A phenylalanine sits on one of the target's strands, just before a long loop rich in proline and alanine. Together with neighbouring strands and loops, it forms the site addressed here on a DUF3168 domain-containing protein from Streptomycetaceae.

The target sequence: MAWMSTVPAALAALVDTFNTAPGLADVTVFDGPVATNAAPMAALTVGYGLDDDPTGVSGSTDRPGLSASPSEEAYTVTCVASVLDGGGSVPAARGRVFAIYAEVGAALAADPRLGGAVMQAQPGSVSLTQEQGNAGALVSLSFGIDVVAFTRR

The starting design, a 72-residue minibinder: GTRPFVVGVYDKDRKLLKLQEVELEVDPKTGRPKPDAEVEVEVVAPEDEELFASVLGRGLLYLVNVKIKKVQ

Here is the predicted structure of the unmutated complex.
Amino acid sequence: MAWMSTVPAALAALVDTFNTAPGLADVTVFDGPVATNAAPMAALTVGYGLDDDPTGVSGSTDRPGLSASPSEEAYTVTCVASVLDGGGSVPAARGRVFAIYAEVGAALAADPRLGGAVMQAQPGSVSLTQEQGNAGALVSLSFGIDVVAFTRR
Amino acid sequence: GTRPFVVGVYDKDRKLLKLQEVELEVDPKTGRPKPDAEVEVEVVAPEDEELFASVLGRGLLYLVNVKIKKVQ
């Protein structure tokens, strides 16, 4: 009689959902802070936050007692959408970042249960960071995906 | 200390010309490349071609000064 969090399945389902979303085909999706052989100009990172708060998942489990019954989990998956514009245009990078965010919203609206991995997944709060320097313009949108799920019975 | 990052160099048509692993000095508190971090990358490209670079570590993009040295 093992209790298991829904977080691992939810993270995998989010990555799969975004990897198969047609509107995100030109965006590289990362499953957390994995080392990779890629350095794209547009990225969507699931389950990992920006440098000063890298927390990837936070939330709680409602456990009225230790039993075989499912427990409710409610948590937020932190994601980062980022775009680097080599021409140095903050407005262009910002427009692209919010286009990525809109496609995330569309993908979640099309499958809010993430193939049954969760009861509900929807976009939450956002935080925007904009940088410009000699190397270009970098715009990053940190956002949450608010999840409600039940543990296995 | 230093951490590994990946540098990508692209032309204006978004064609990847070079991928290179580099070690950059980071702020140990955040893991972010230090503000004065600089990396040099050699790429085969015409001298007058405009090139663009991206730097990635731990799934995040960073704005880092990349000196692109074009070679024949």

All structures and binding effects below are computed, and only experiments could confirm them. Each candidate carries mutations in the binder and is compared with the incumbent, the best design up to that point.

What happens when Arg32Phe, in a binder loop, is combined with Phe52His on the fourth strand?

Result: Predicted binding is far weaker, and the candidate finds no reliable placement. In the starting design, Arg32 forms salt bridges with the target's Asp51 and Glu131, while Phe52 rests against target Gly86. Phenylalanine cannot pair with those acids, which is a plausible cause, but this candidate cannot separate the two mutations.

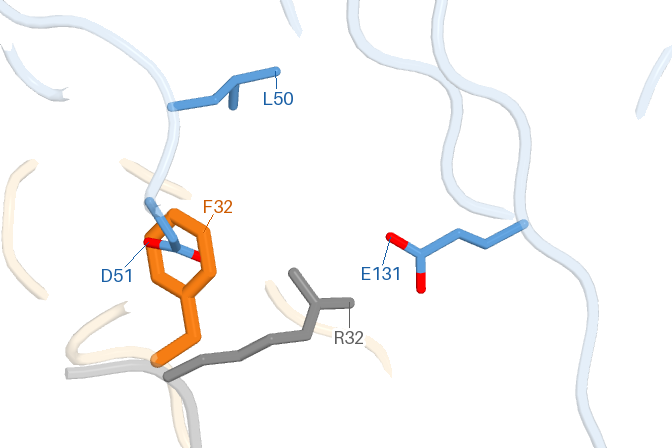
Arg32Phe, laid onto the earlier design's pose near target Leu50, Asp51 and Glu131, with the old side chain gray, the new one orange and target residues blue. Each close-up shows one of several predicted models, with close polar atoms joined by dashes; the discussion ignores those that don't recur across predictions.

How does Leu60Lys, on the binder's fifth strand, fare?

Result: It is predicted to impair binding. Leu60 nestles among the target's Tyr48, Leu50 and Val80, whereas lysine leaves that patch and lies against Asp51. Being near an acid apparently does not repay the lost hydrophobic contact.

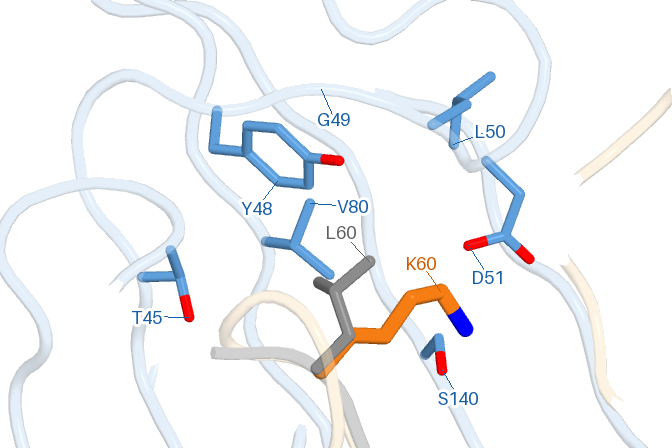
Leu60Lys with target Tyr48, Leu50, Asp51 and Val80.

What does Ser54Val do on the fourth strand?

Result: The prediction is essentially unchanged, so the incumbent stays. Serine hydrogen-bonds to the backbone of target Ala39 and Pro40; valine instead makes nonpolar contact with Ala39 and Met41. Binder Arg14 also reaches Met41, while binder Val6 loses Ala39. The exchange of hydrogen bonds for packing seems about even.

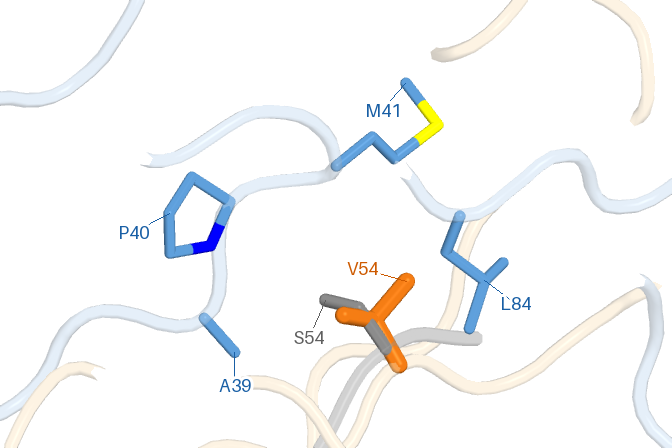
Ser54Val beside target Ala39, Pro40 and Met41.

What about Gly8Asp on the first strand, together with Leu60Thr?

Result: The predicted loss is large, with no dependable model of the complex. Gly8 only grazes target Ala39, and aspartate would add bulk and charge there. Threonine is shorter and more polar than the leucine that fills the patch at target Tyr48, Leu50 and Val80. Either mutation could be responsible.

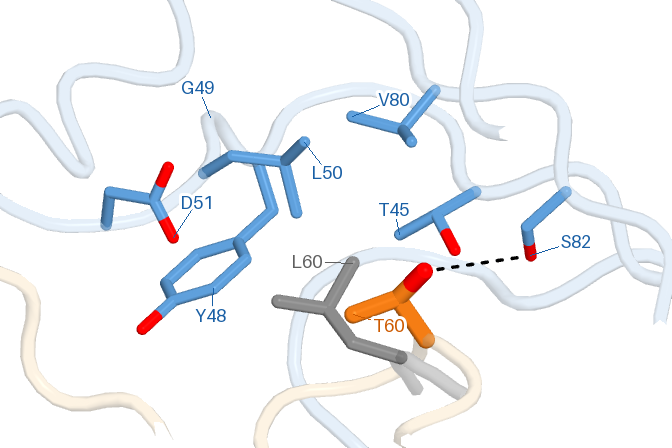
Leu60Thr with target Tyr48, Leu50 and Val80.

How do Tyr10Phe on the first strand and Ala53Leu on the fourth work together?

Result: The candidate comes out far behind in the prediction, and its position on the target is uncertain. Tyr10 hydrogen-bonds to the backbone of target Ala39, using a hydroxyl that phenylalanine lacks. Ala53 just brushes target Met41 and Leu84, where leucine may be too large. Their separate effects are unknown here.

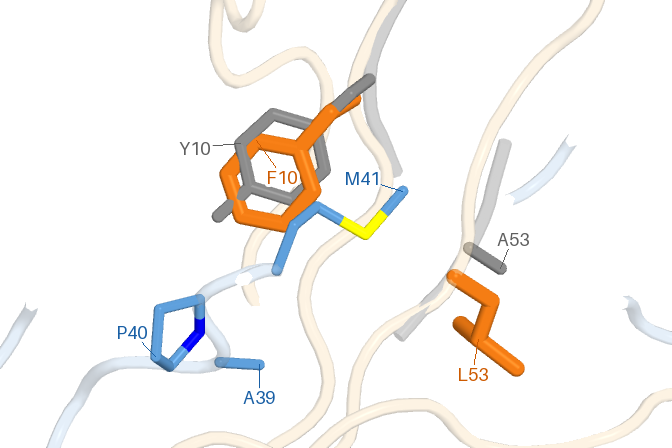
Tyr10Phe and Ala53Leu, laid onto the earlier design's pose near target Ala39, Pro40 and Met41.

What follows from Leu56Met on the fourth strand and Gly59Tyr in the next loop?

Result: Predicted binding holds about level, and neither mutation is kept. Methionine covers the same target residues as leucine: Phe30, Ala39 and Pro40. Tyr59 spreads over target Phe30, Gly32 through Ala35, Thr45 and Tyr48, hydrogen-bonding to the backbone of Pro33 and Val34. However, Gly59's backbone hydrogen bond to target Thr45 disappears, and binder Arg58 loses Pro33 and Tyr48. The new contacts may simply replace the old.

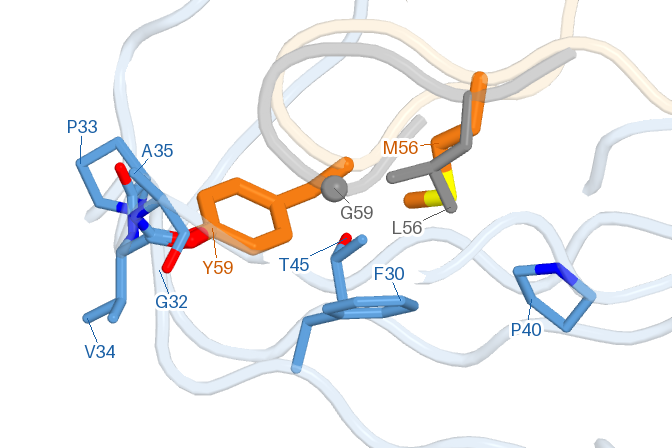
Gly59Tyr and Leu56Met with target Phe30, Pro33, Val34, Pro40 and Thr45.

And if Leu56Met is paired with Phe52Glu?

Result: Predicted binding is stronger, and this candidate becomes the incumbent. Glu52 keeps the contact with target Gly86, adds a hydrogen bond to its backbone and reaches Met41, although it sits near the similarly charged Asp85. Met56 again matches leucine's contacts. The new interactions make Glu52 a tempting explanation, but neither mutation is tested alone.

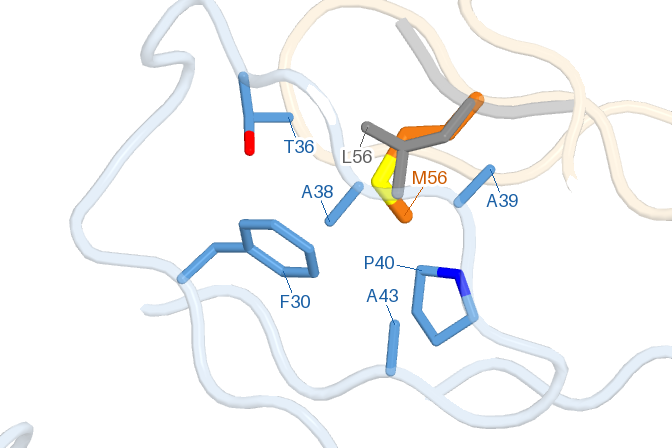
Leu56Met with target Phe30, Ala39 and Pro40.

With Glu52 and Met56 in place, what do Tyr10Ile and Leu60Tyr do?

Result: Together they bring a predicted loss. Ile10 retains target Met41 but gives up Ala39 and Pro40, including the backbone hydrogen bond, and binder Val6 and Leu19 also lose contacts with that loop. Tyr60 keeps leucine's partners and adds hydrogen bonds to the backbone of target Tyr48, Gly49 and Leu50. A looser hold on the Ala39 loop may outweigh those additions, though the tyrosine could carry its own cost.

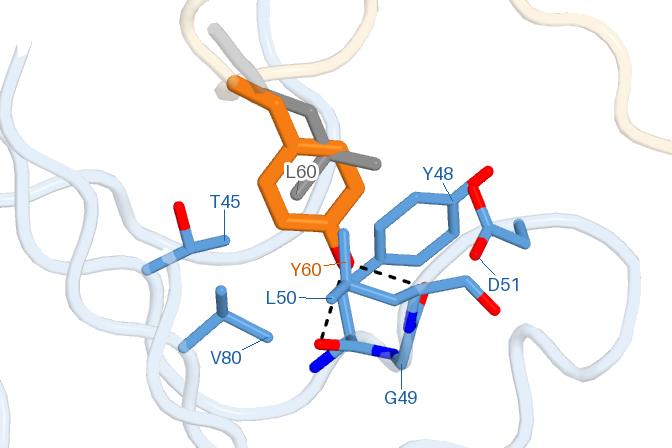
Leu60Tyr with target Thr45, Tyr48, Gly49, Leu50 and Val80.

Does Arg14Lys, in a binder loop, change anything?

Result: The prediction hardly moves, and arginine stays. Arg14 forms a salt bridge with target Asp26 while lying near the positive Arg96. Lysine loses the bridge and remains near Arg96, which suggests that the bridge contributes little.

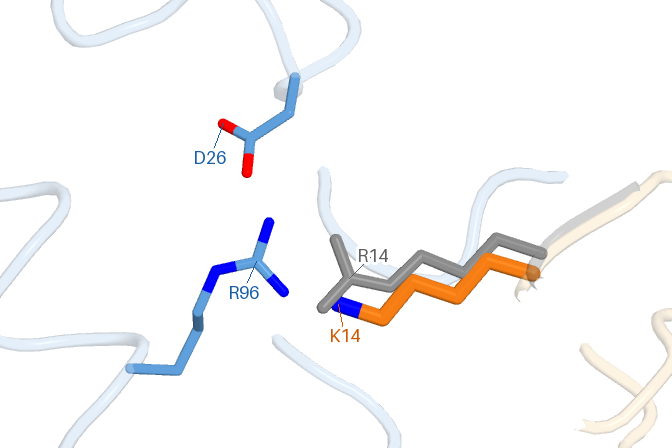
Arg14Lys between target Asp26 and Arg96.

What is the effect of Glu52Lys with Leu63Ala, in the loop after the fifth strand?

Result: The pair is predicted to impair binding severely. Leu63 fits among target Leu84, Glu131, Gln132, Ala135, Gly136 and Leu138, of which alanine reaches only Glu131 and Leu138. Lys52 keeps target Met41 but loses Gly86 and its hydrogen bond. Both positions give up contact, so both may contribute.

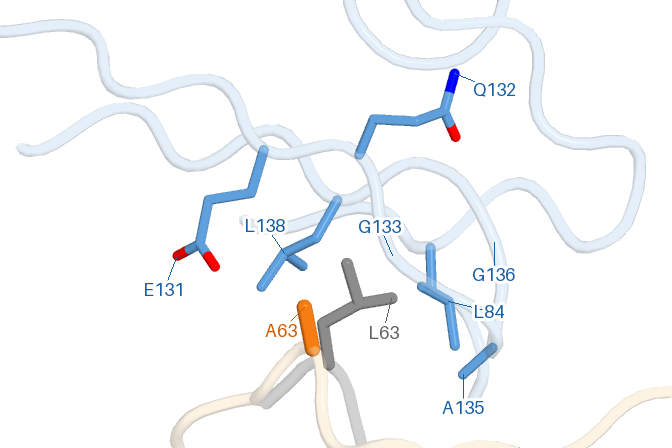
Leu63Ala with target Leu84, Glu131, Gln132, Ala135 and Leu138.

What if the same positions take Glu52Leu and Leu63Phe?

Result: Predicted binding is much weaker. Phe63 meets the same target residues as leucine, and Leu52 still touches Met41 and Gly86, though without the hydrogen bond. Binder Arg14 and Leu61 lose target Asp26 and Ala43, respectively. These modest changes do not explain so large a drop; the rigid ring may fit poorly, but that is a guess.

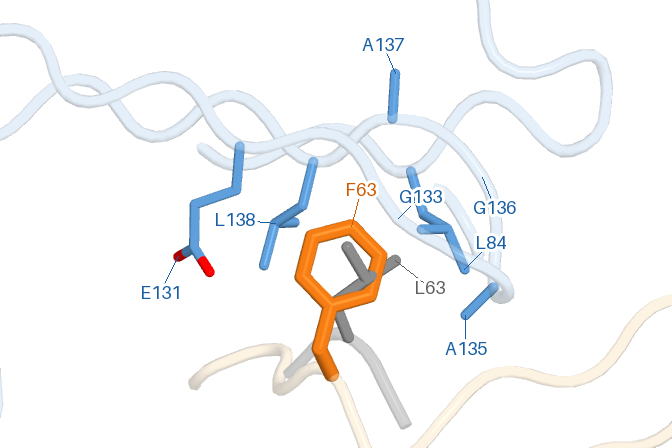
Leu63Phe with target Leu84, Glu131, Ala135, Gly136 and Leu138.

How does Arg14Gln compare?

Result: It is roughly neutral in the prediction and is not adopted. Glutamine loses both the attraction to target Asp26 and the repulsion from Arg96, and only skims Met41. Taken with the lysine result, this suggests that position 14 has little influence.

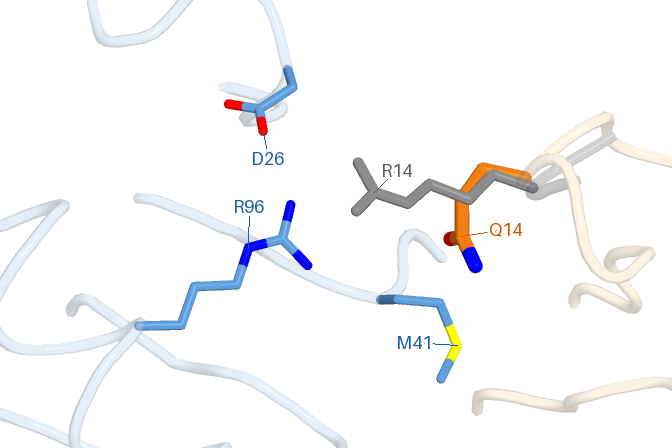
Arg14Gln with target Asp26, Met41 and Arg96.

What comes of Val6Leu on the first strand with Tyr62Asp on the fifth?

Result: This candidate falls behind in the prediction. Leu6 keeps target Asn37 and Ala38, exchanging Ala39 for Thr36. Tyr62 lies against target Asp51 and hydrogen-bonds to it, whereas aspartate loses both interactions and merely grazes Leu84 and Leu138. An acid is a poor partner for Asp51, though the shift at position 6 may also matter.

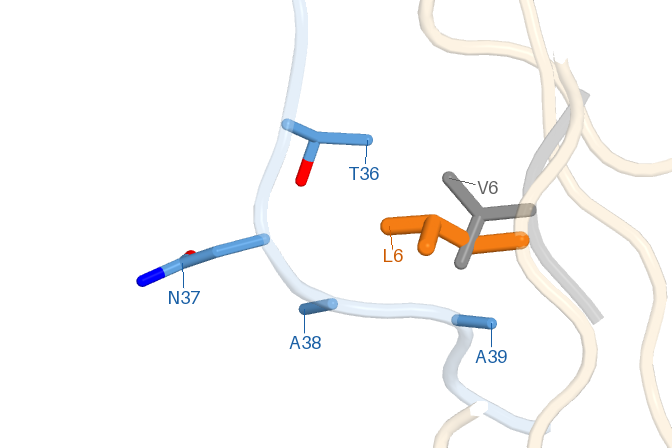
Val6Leu along target Thr36, Asn37, Ala38 and Ala39.

What does Glu52His do on its own?

Result: It is predicted to improve binding, and His52 is carried forward. Histidine keeps contact with target Met41 and Gly86. It loses the backbone hydrogen bond but removes the negative charge near Asp85, and that relief may explain the gain. Since histidine is accommodated here, Arg32Phe looks the likelier cause of the first candidate's loss, although the surrounding sequence differs slightly.

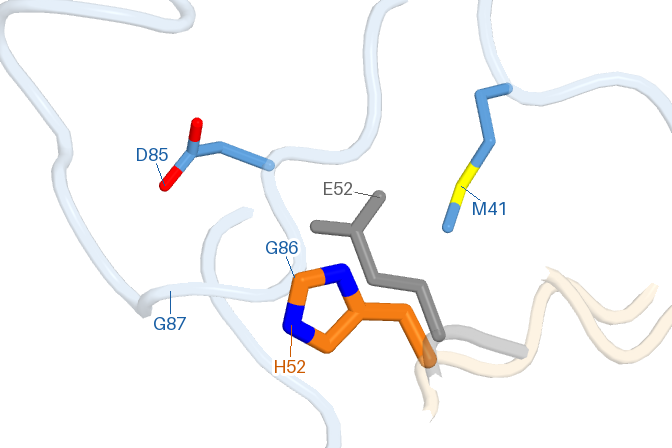
Glu52His with target Met41, Asp85 and Gly86.

How do Ser54Thr and Met56Tyr, both on the fourth strand, fare together?

Result: The candidate comes out ahead in the prediction and takes over as incumbent. Thr54 keeps the hydrogen bond to the backbone of target Pro40, drops the one to Ala39 and nestles against both residues. Tyr56 retains target Phe30 and Ala39, exchanges Pro40 for Thr36 and Ala38, and hydrogen-bonds to the backbone of Val34. Each combines a nonpolar surface with a hydroxyl, which seems to suit a greasy loop with exposed backbone. The gain belongs to the pair.

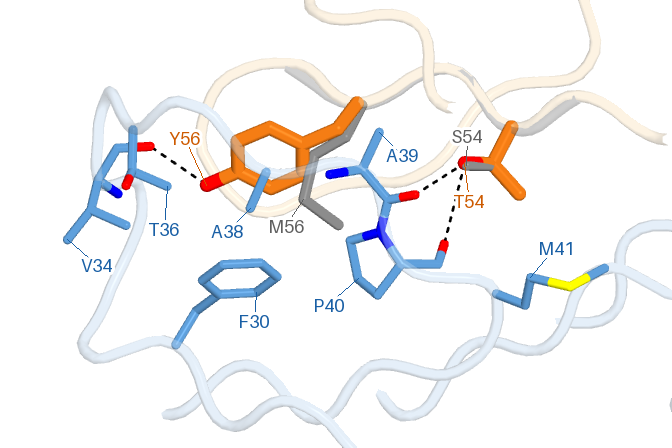
Met56Tyr and Ser54Thr with target Phe30, Val34, Thr36, Ala38, Ala39 and Pro40.

What happens with Tyr10Phe alone?

Result: Predicted binding is weaker. The ring still touches target Met41 and also meets Ala39 and Pro40, but the hydrogen bond to the Ala39 backbone is gone. As only a hydroxyl has been removed, that bond appears to be worth more than the added packing. Ile10, in an earlier losing pair, lacks it too.

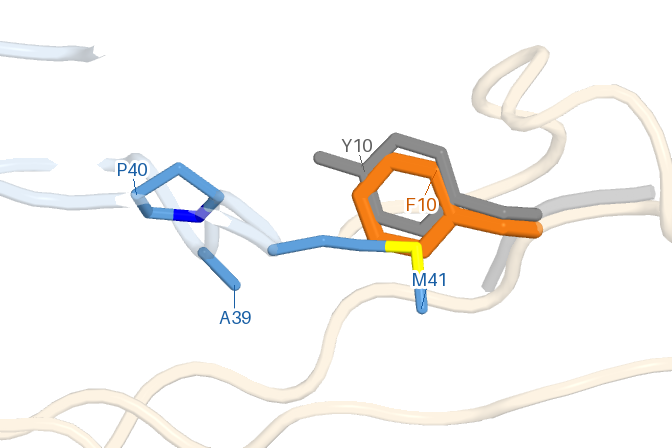
Tyr10Phe beside target Ala39, Pro40 and Met41.

What about Arg14Asn combined with Thr54Leu?

Result: The predicted loss is large, and no trustworthy binding geometry emerges. Arg14 lies near target Arg96, while Thr54 sits against Ala39 and Pro40 and hydrogen-bonds to the latter. Earlier tolerance at position 14 casts suspicion on leucine. Valine manages without a hydroxyl at position 54, so bulk is the likelier problem, although asparagine is not cleared.

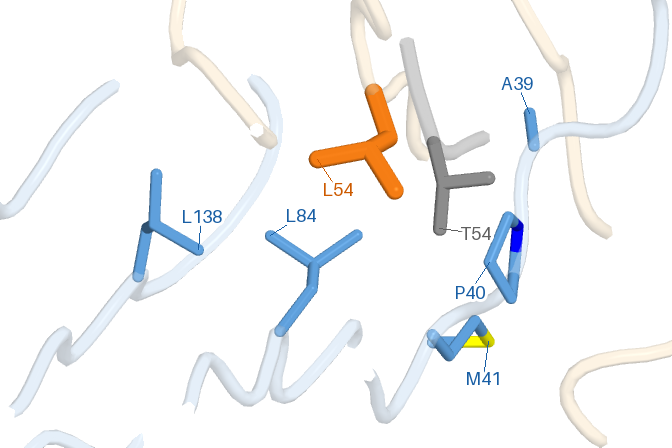
Thr54Leu with target Ala39, Pro40, Met41, Leu84 and Leu138.

How does Tyr56Phe affect the design?

Result: It is predicted to impair binding, so tyrosine stays. Phenylalanine keeps target Phe30, Thr36 and Ala39 and exchanges Ala38 for Pro40, but cannot hydrogen-bond to the Val34 backbone. The hydroxyl thus appears to contribute something the ring alone does not.

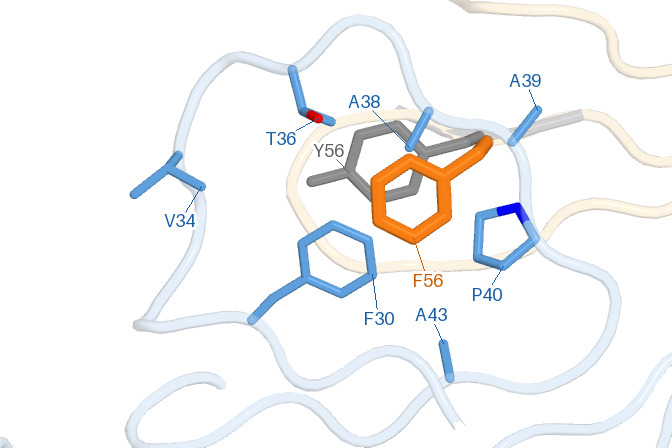
Tyr56Phe with target Phe30, Val34, Thr36, Ala38, Ala39 and Pro40.

The best design overall differs from the start by Phe52His, Ser54Thr and Leu56Tyr, all on the fourth strand. Its predicted binding is far stronger, and its interface is modelled with confidence.

The final sequence: GTRPFVVGVYDKDRKLLKLQEVELEVDPKTGRPKPDAEVEVEVVAPEDEELHATVYGRGLLYLVNVKIKKVQ

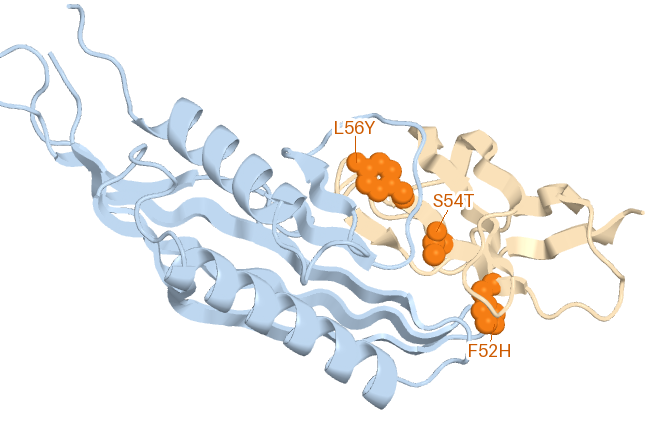
The final complex, with the target pale blue, the binder pale orange and the side chains that differ from the start as orange spheres.

What does this target want from a binder? Along its loop from Val34 to Met41, the predictions favor side chains that both pack and hydrogen-bond to the backbone. The clearest cases are binder Tyr10 and Tyr56, each of which outperforms phenylalanine. Position 54 appears to suit a small residue such as threonine, and position 52 favors histidine over an acid near target Asp85.

Elsewhere, the predictions favor keeping binder Leu60 against target Tyr48, Leu50 and Val80, with Leu61 beside it and Leu63 between target Leu84 and Leu138. Binder Arg32 and Tyr62 supply partners for target Asp51. The support for positions 32, 62 and 63 comes only from paired mutations, and position 61 is never varied. Position 14 accepts lysine or glutamine with little change.

The modelled results argue against lysine at position 60 and against removing either hydroxyl at 10 or 56. More tentatively, they discourage extra bulk at 8, 53 and 54, an acid at 62, and a smaller or larger side chain at 63.